# A helical minibinder against Haloferax dUTPase

The target is deoxyuridine 5'-triphosphate nucleotidohydrolase (dUTPase) from Haloferax, an enzyme that hydrolyses dUTP to dUMP. Its site is made mostly of loops, with a little helix and strand, and mixes small nonpolar side chains with acidic ones.

Target sequence: MYRAGSFVAQHITPVSEDQVQPNGVDLTLDAILEQVESGRIGREGKTIGERRALDVSDPVTETYHLEPGGYVLQYAETVHIPEGHVGYIYPRSSLMRNSCMLNTAVWDAGYEGKGEGLLQVHHPIELERGARVAQIVLAEATHDDTYDGSYQGERTE

The binder has 86 residues and faces the site with its first and second helices.

Starting binder sequence: LTPEEKEAWELFREFRRHSRELRILGKAPKAMRKYLSDKFEELADIYHEIAAKYAGDPAQKKKGMQELIAILKGYIAFQKELLARN

Predicted structure:
Amino acid sequence: MYRAGSFVAQHITPVSEDQVQPNGVDLTLDAILEQVESGRIGREGKTIGERRALDVSDPVTETYHLEPGGYVLQYAETVHIPEGHVGYIYPRSSLMRNSCMLNTAVWDAGYEGKGEGLLQVHHPIELERGARVAQIVLAEATHDDTYDGSYQGERTE
Amino acid sequence: LTPEEKEAWELFREFRRHSRELRILGKAPKAMRKYLSDKFEELADIYHEIAAKYAGDPAQKKKGMQELIAILKGYIAFQKELLARN
Repeated sequence: MYRAGSFVAQHITPVSEDQVQPNGVDLTLDAILEQVESGRIGREGKTIGERRALDVSDPVTETYHLEPGGYVLQYAETVHIPEGHVGYIYPRSSLMRNSCMLNTAVWDAGYEGKGEGLLQVHHPIELERGARVAQIVLAEATHDDTYDGSYQGERTE
Repeated sequence: LTPEEKEAWELFREFRRHSRELRILGKAPKAMRKYLSDKFEELADIYHEIAAKYAGDPAQKKKGMQELIAILKGYIAFQKELLARN
């Protein structure tokens, strides 16, 4: 069962009323990064290639002008996935209508952090820092354990 | 990049940050938040006009930026008053 947006909002900080949707909460753009070194995914370990934060193209409006390519999009909100739930993030339709996609992984129960997504840009786009770019939803789900992965607490300090 | 342009950038950033705080904390009605958003865009346009029009005239660009800075500070002071209310 997917939870109402008012429930989801209880687990996200900060949040304004404008971000609360019927079935989830909108997340906002904090930063855009690009890969500058190769990573490695092995059977027993992983290395995340170095990323570099992009500068905004217009510092007056804090606007990124992005050419086609793959980017890491960092969300501004801290998300906590409560016990008995799993989180999913979907792009806002305005990104898809502008030839962009925002992919995410499964967000496990017990995770807390300011997460990231893969932003795919297929046609040049402008994105203002602080714009709503995604929506997180929470589904009730059984789970064996809670999140104990590498990213617990990321960007919360 | 001139000192005035750098100062203006910092003030625009402060204006945006205060606008976000007013929304999150619910310290301004929706109509006031739209008014401030519209003024932000108007001032951003003025910045770009000054920078383009006076690209070859440093004295006029400095004067225009100083006037814009004064206006930005006025709006920021107004936002601080709104944020300080209970």

All structures and outcomes here are computed predictions rather than measurements, and real binding may differ. Each candidate is built on the best design so far, called the parent, and compared with it. Substitutions are always in the binder.

## The target loop from D58 to E62

What does W9->I do in helix 1? Predicted affinity rises, and this candidate becomes the parent. Tryptophan rests against the target's P59, and isoleucine keeps that contact. A smaller, branched side chain appears sufficient to cover the nonpolar proline ring, though the contacts do not show why it does better.

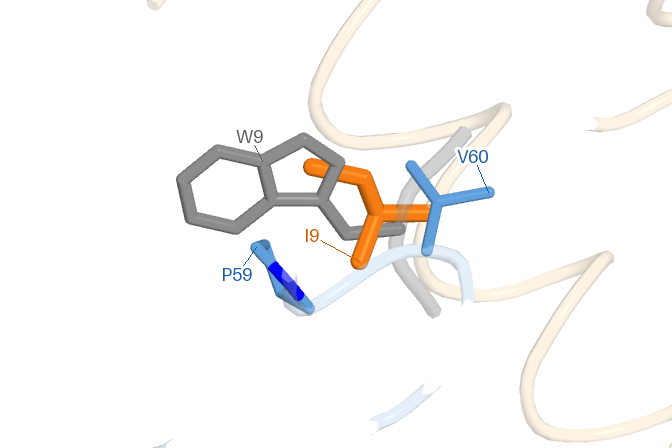
W9->I beside target P59 and V60, with the old side chain in gray, the new one in orange and target residues in blue. In every panel, a dashed line is a polar contact in that particular model; only those that persist from model to model count as bonds in the text.

How does R16->M + H48->V fare, with a substitution in each helix? Predicted affinity falls sharply, so the parent stays. Binder R16 hydrogen-bonds to the backbone of target T61, lies against T61 and E62, and forms a salt bridge with E62. Binder H48 hydrogen-bonds to target D58 and touches V60. The candidate cannot be placed reliably on the target. Neither nonpolar replacement can supply those polar bonds, which is a likely cause, but their effects cannot be separated.

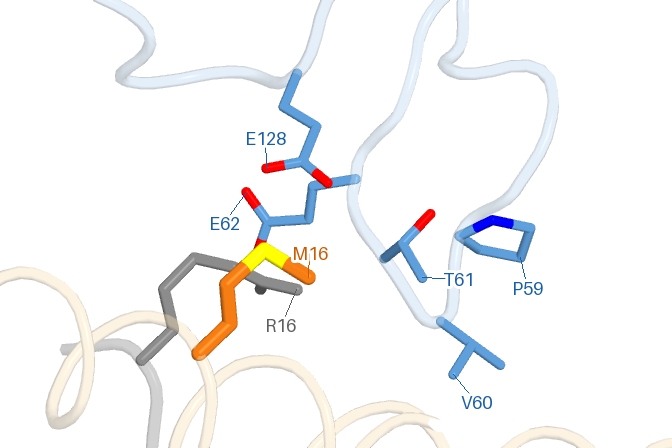
R16->M with target P59, V60, T61, E62 and E128.

What follows from Y47->R in helix 2? There is a large fall in predicted affinity, and the substitution is dropped. The tyrosine ring covers target V60, whereas the arginine candidate has no dependable bound arrangement. Valine offers a charged group nothing to pair with, so an aromatic face probably suits it better.

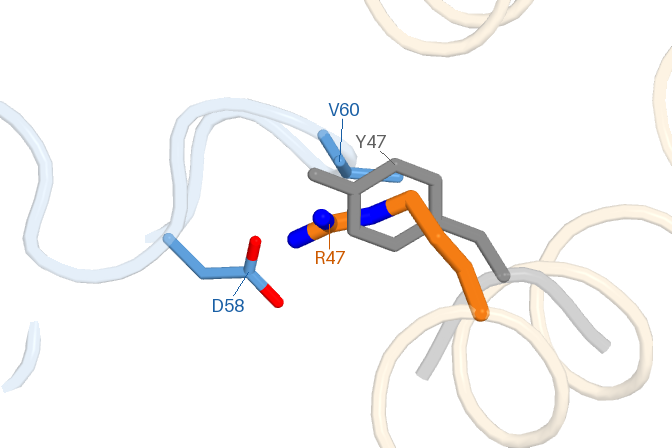
Y47->R near target D58 and V60.

And A44->K, a turn earlier in the same helix? Predicted affinity falls steeply, and alanine stays. It only grazes target V60 and T61, and with lysine in its place the docking becomes uncertain. Such light contact could mean that there is room for very little side chain here.

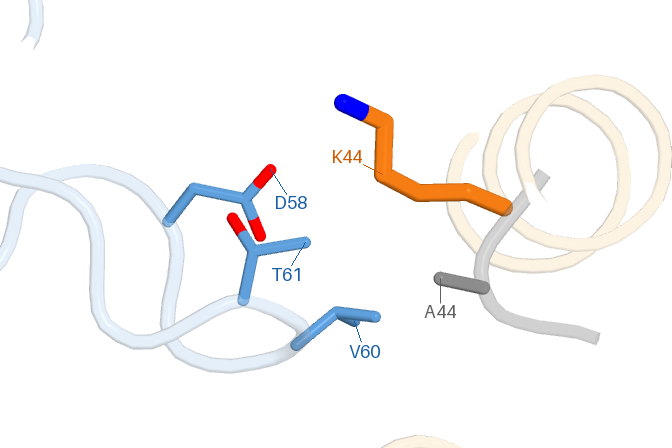
A44->K facing target D58, V60 and T61.

What about the uncharged substitution A44->L? This also brings a large fall in predicted affinity and is set aside. Alanine's slight contact with target V60 and T61 again gives way to an unreliable placement. Leucine ought to suit valine chemically, so size, more than charge, is the likely problem.

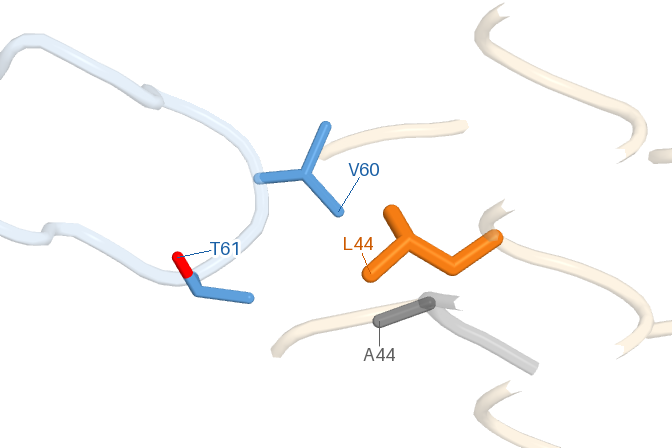
A44->L facing target V60 and T61.

## Helix 2 opposite target E128 and D58

How does the design respond to E41->Y in helix 2? Its predicted affinity rises, and Y41 is carried forward. The glutamate sits close to target E128, putting negative charges together. Tyrosine instead hydrogen-bonds to E128 and lies against both it and T61. Exchanging repulsion for favorable contact plausibly outweighs the accompanying loss of the salt bridge from binder R16 to target E62.

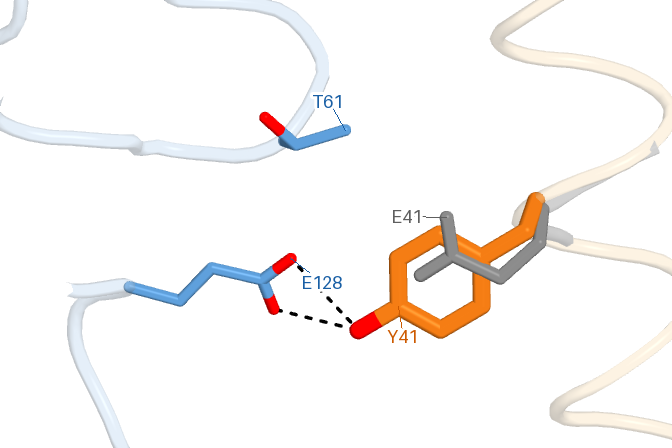
E41->Y beside target T61 and E128.

Where does F40->E + H48->K, both in helix 2, lead? Predicted affinity falls a long way, and neither is kept. Phenylalanine's contact with target T61 is replaced by a negative charge near E128. Lysine forms a salt bridge with target D58 but lacks histidine's contact with V60. Binder R16 and Y41 also stop packing against T61, although R16 gains contact with E62 and E128 and recovers its E62 salt bridge. The new charge pairs apparently cannot offset repulsion and lost packing, though neither substitution is tested alone.

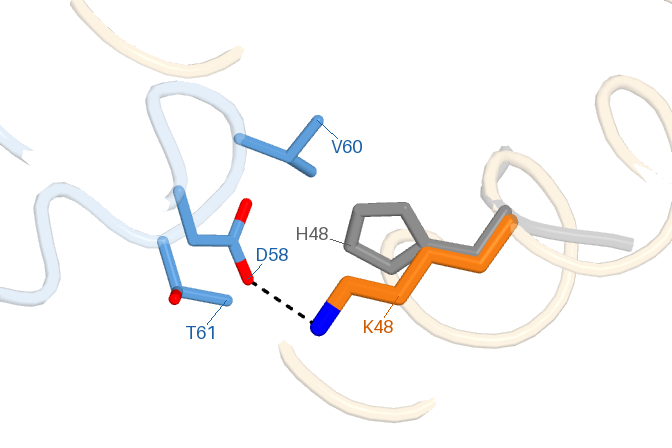
H48->K with target D58, V60 and T61.

## Target P14, V60 and T61

What is the effect of I24->W in helix 1? Predicted affinity stays about level, and the parent keeps isoleucine. That side chain touches target P14, V15 and S16, while tryptophan meets only P14. The salt bridge from binder R33 to target D18 also disappears. This part of the interface seems to tolerate a bulky ring without profiting from it.

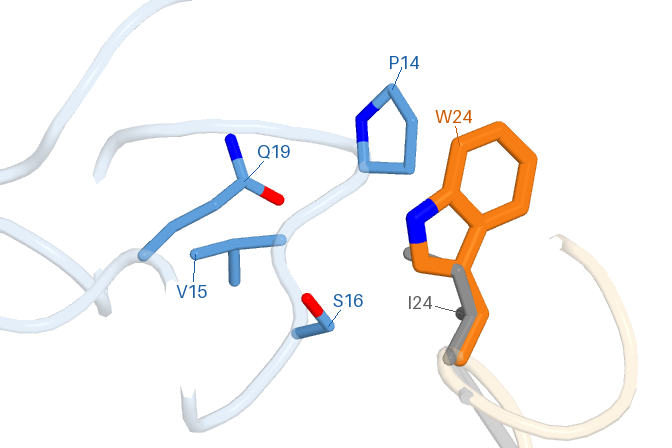
I24->W near target P14, V15, S16 and Q19.

What does A44->K do in a parent that carries Y41? Once more, predicted affinity falls heavily and alanine is retained. This time the lysine is modelled pressing against target V60 and T61, which alanine only brushes. More contact is not necessarily better: a long, charged side chain may crowd the loop or lose favorable contact with water.

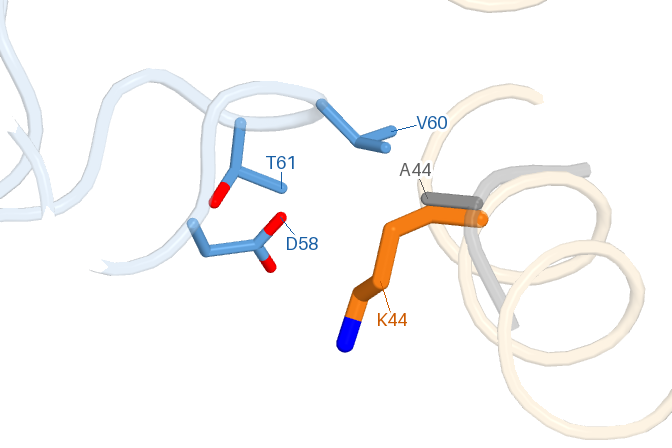
A44->K next to target D58, V60 and T61.

How does Y41->K + A44->L compare with the parent? Predicted affinity falls far below it, and the pair is discarded. In the parent, Y41 contacts target T61 and hydrogen-bonds to E128, while A44 sits lightly by V60 and T61. The candidate has no trustworthy placement. Lysine could in principle pair with E128, but leucine at 44 is already damaging alone in an earlier parent, so little can be concluded about K41.

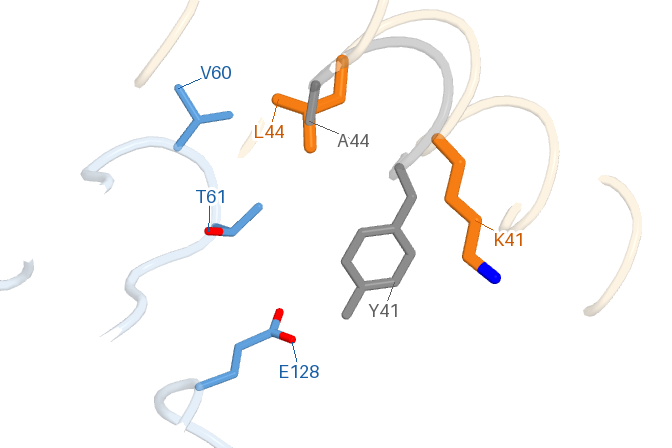
Y41->K + A44->L with target V60, T61 and E128.

## Helix 1 and the target's acidic residues

What comes of R23->A in helix 1? Predicted affinity rises sharply, making this the new parent. Arginine lies against target S16 and D18, whereas alanine hardly reaches S16. Meanwhile binder R20, a turn away, gains a hydrogen bond to target Q19 and a salt bridge with E77. Removing a bulky, positively charged neighbor may free R20 to reach these partners, so the benefit is probably indirect.

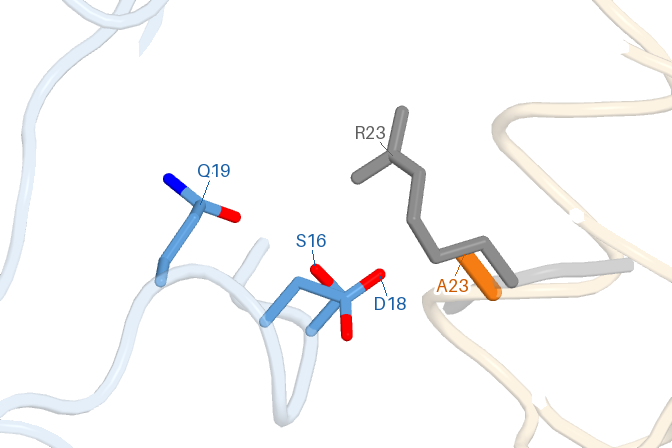
R23->A beside target S16, D18 and Q19.

What happens with R16->K + I46->V? Predicted affinity rises, and both pass into the parent. Lysine preserves arginine's hydrogen bond to the target T61 backbone and its salt bridge with E128. It adds a hydrogen bond to the R129 backbone and a salt bridge with E62, and its packing shifts from T61 to E128. Its compact charged tip may fit better among these oxygens. Binder position 46, in helix 2, makes no lasting target contact with either side chain, but a contribution from valine cannot be excluded.

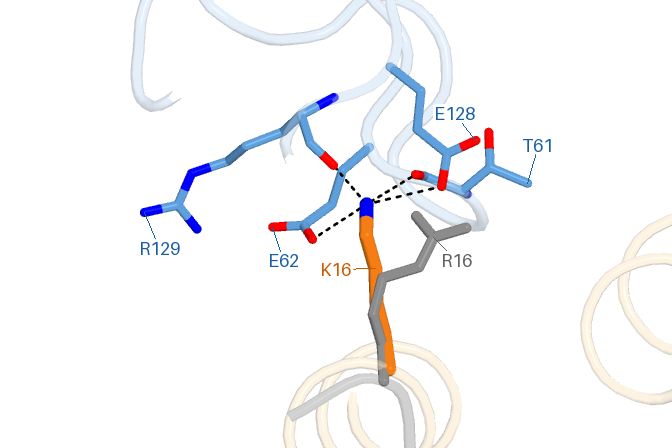
R16->K among target T61, E62, E128 and R129.

## Around target T61 and E128

How does I9->Y + Y41->W turn out? A large fall in predicted affinity leaves the parent unchanged. Tyrosine at 9 keeps the contact with target P59 and adds V60, while binder I24 gains V15 and S16. Tryptophan at 41 still lies against target T61 and E128 but loses the hydrogen bond to E128. Either that loss or the return of a large ring at 9 could be responsible.

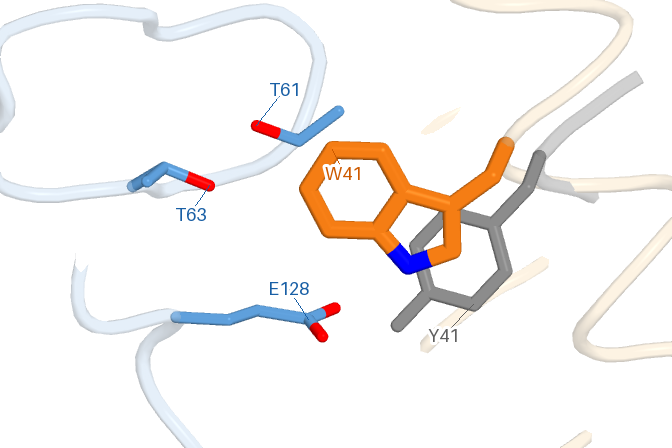
Y41->W with target T61, T63 and E128.

What results from K16->R + I24->Q, both in helix 1? Predicted affinity falls greatly, and neither is adopted. Arginine keeps the bonds to target T61 and E128 but lacks lysine's links to R129 and E62. Glutamine touches target S16 as well as P14. Elsewhere, binder R20 loses Q19 and E77, and binder H48 loses V60. This fits a preference for lysine at 16, although a polar glutamine against proline may also be costly.

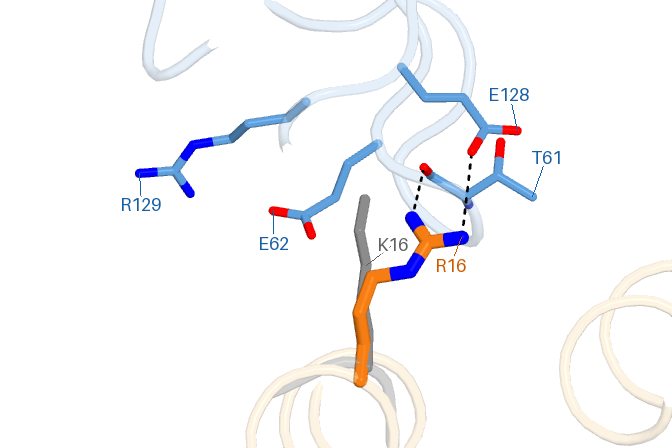
K16->R among target T61, E62, E128 and R129.

What does K30->H + F40->W do in helix 2? Predicted affinity is essentially unchanged, so the parent stands. Either residue at 30 only skims target D18. Tryptophan keeps phenylalanine's contact with target T61 and extends to E128, but binder Y41 loses its own contact with T61. The larger ring may simply redistribute packing between neighbors.

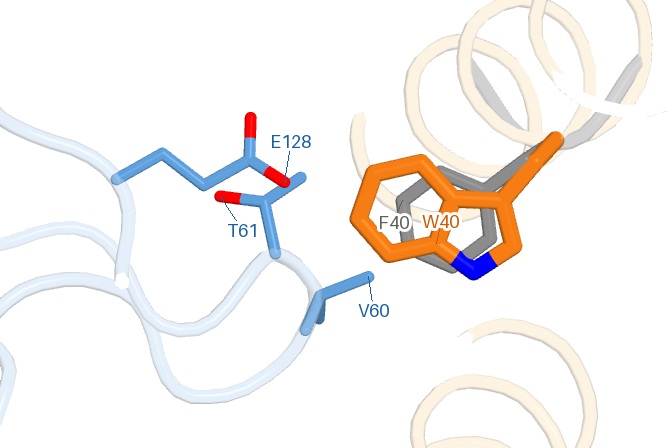
F40->W near target V60, T61 and E128.

## The whole interface

The best design carries W9->I + R16->K + R23->A + E41->Y + I46->V. Its predicted affinity is far above that of the starting binder, and its interface is modelled with confidence.

Final binder sequence: LTPEEKEAIELFREFKRHSRELAILGKAPKAMRKYLSDKFYELADVYHEIAAKYAGDPAQKKKGMQELIAILKGYIAFQKELLARN

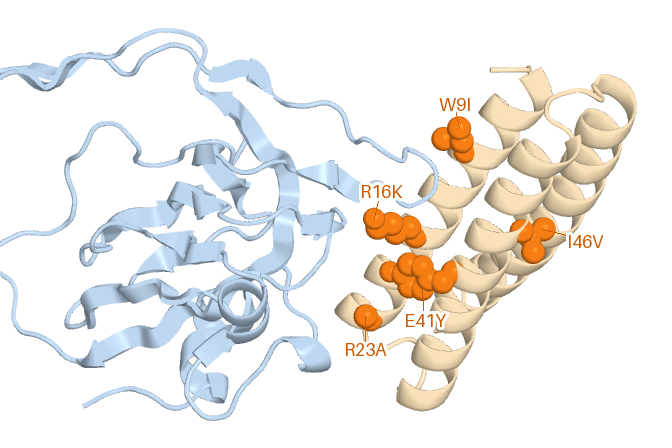
The final complex, with the target in pale blue, the binder in pale orange and side chains that differ from the start as orange spheres.

The predictions favor a binder that covers the target's central loop with nonpolar and aromatic side chains: I9 on P59, F12 and Y47 on V60, and F40 and Y41 on T61. Binder I24 covers target P14. Tryptophan appears tolerated at 24 and 40, while isoleucine is preferred to it at 9.

Around this packing, the favored polar groups match the target's acids and backbone. Binder K16 links E62, E128 and the backbone of T61 and R129, while Y41 hydrogen-bonds to E128 and H48 to D58. Binder R13 lies against E62, R33 pairs with D18, and R20 reaches Q19 and E77 with a small alanine beside it at 23.

The predictions argue against enlarging A44, putting arginine at 23 or 47, or placing an acid near target E128. Making 16 and 48 nonpolar together is also disfavored. Added contact or an extra salt bridge does not by itself raise predicted affinity, so each substitution is best judged along with what its neighbors gain or lose.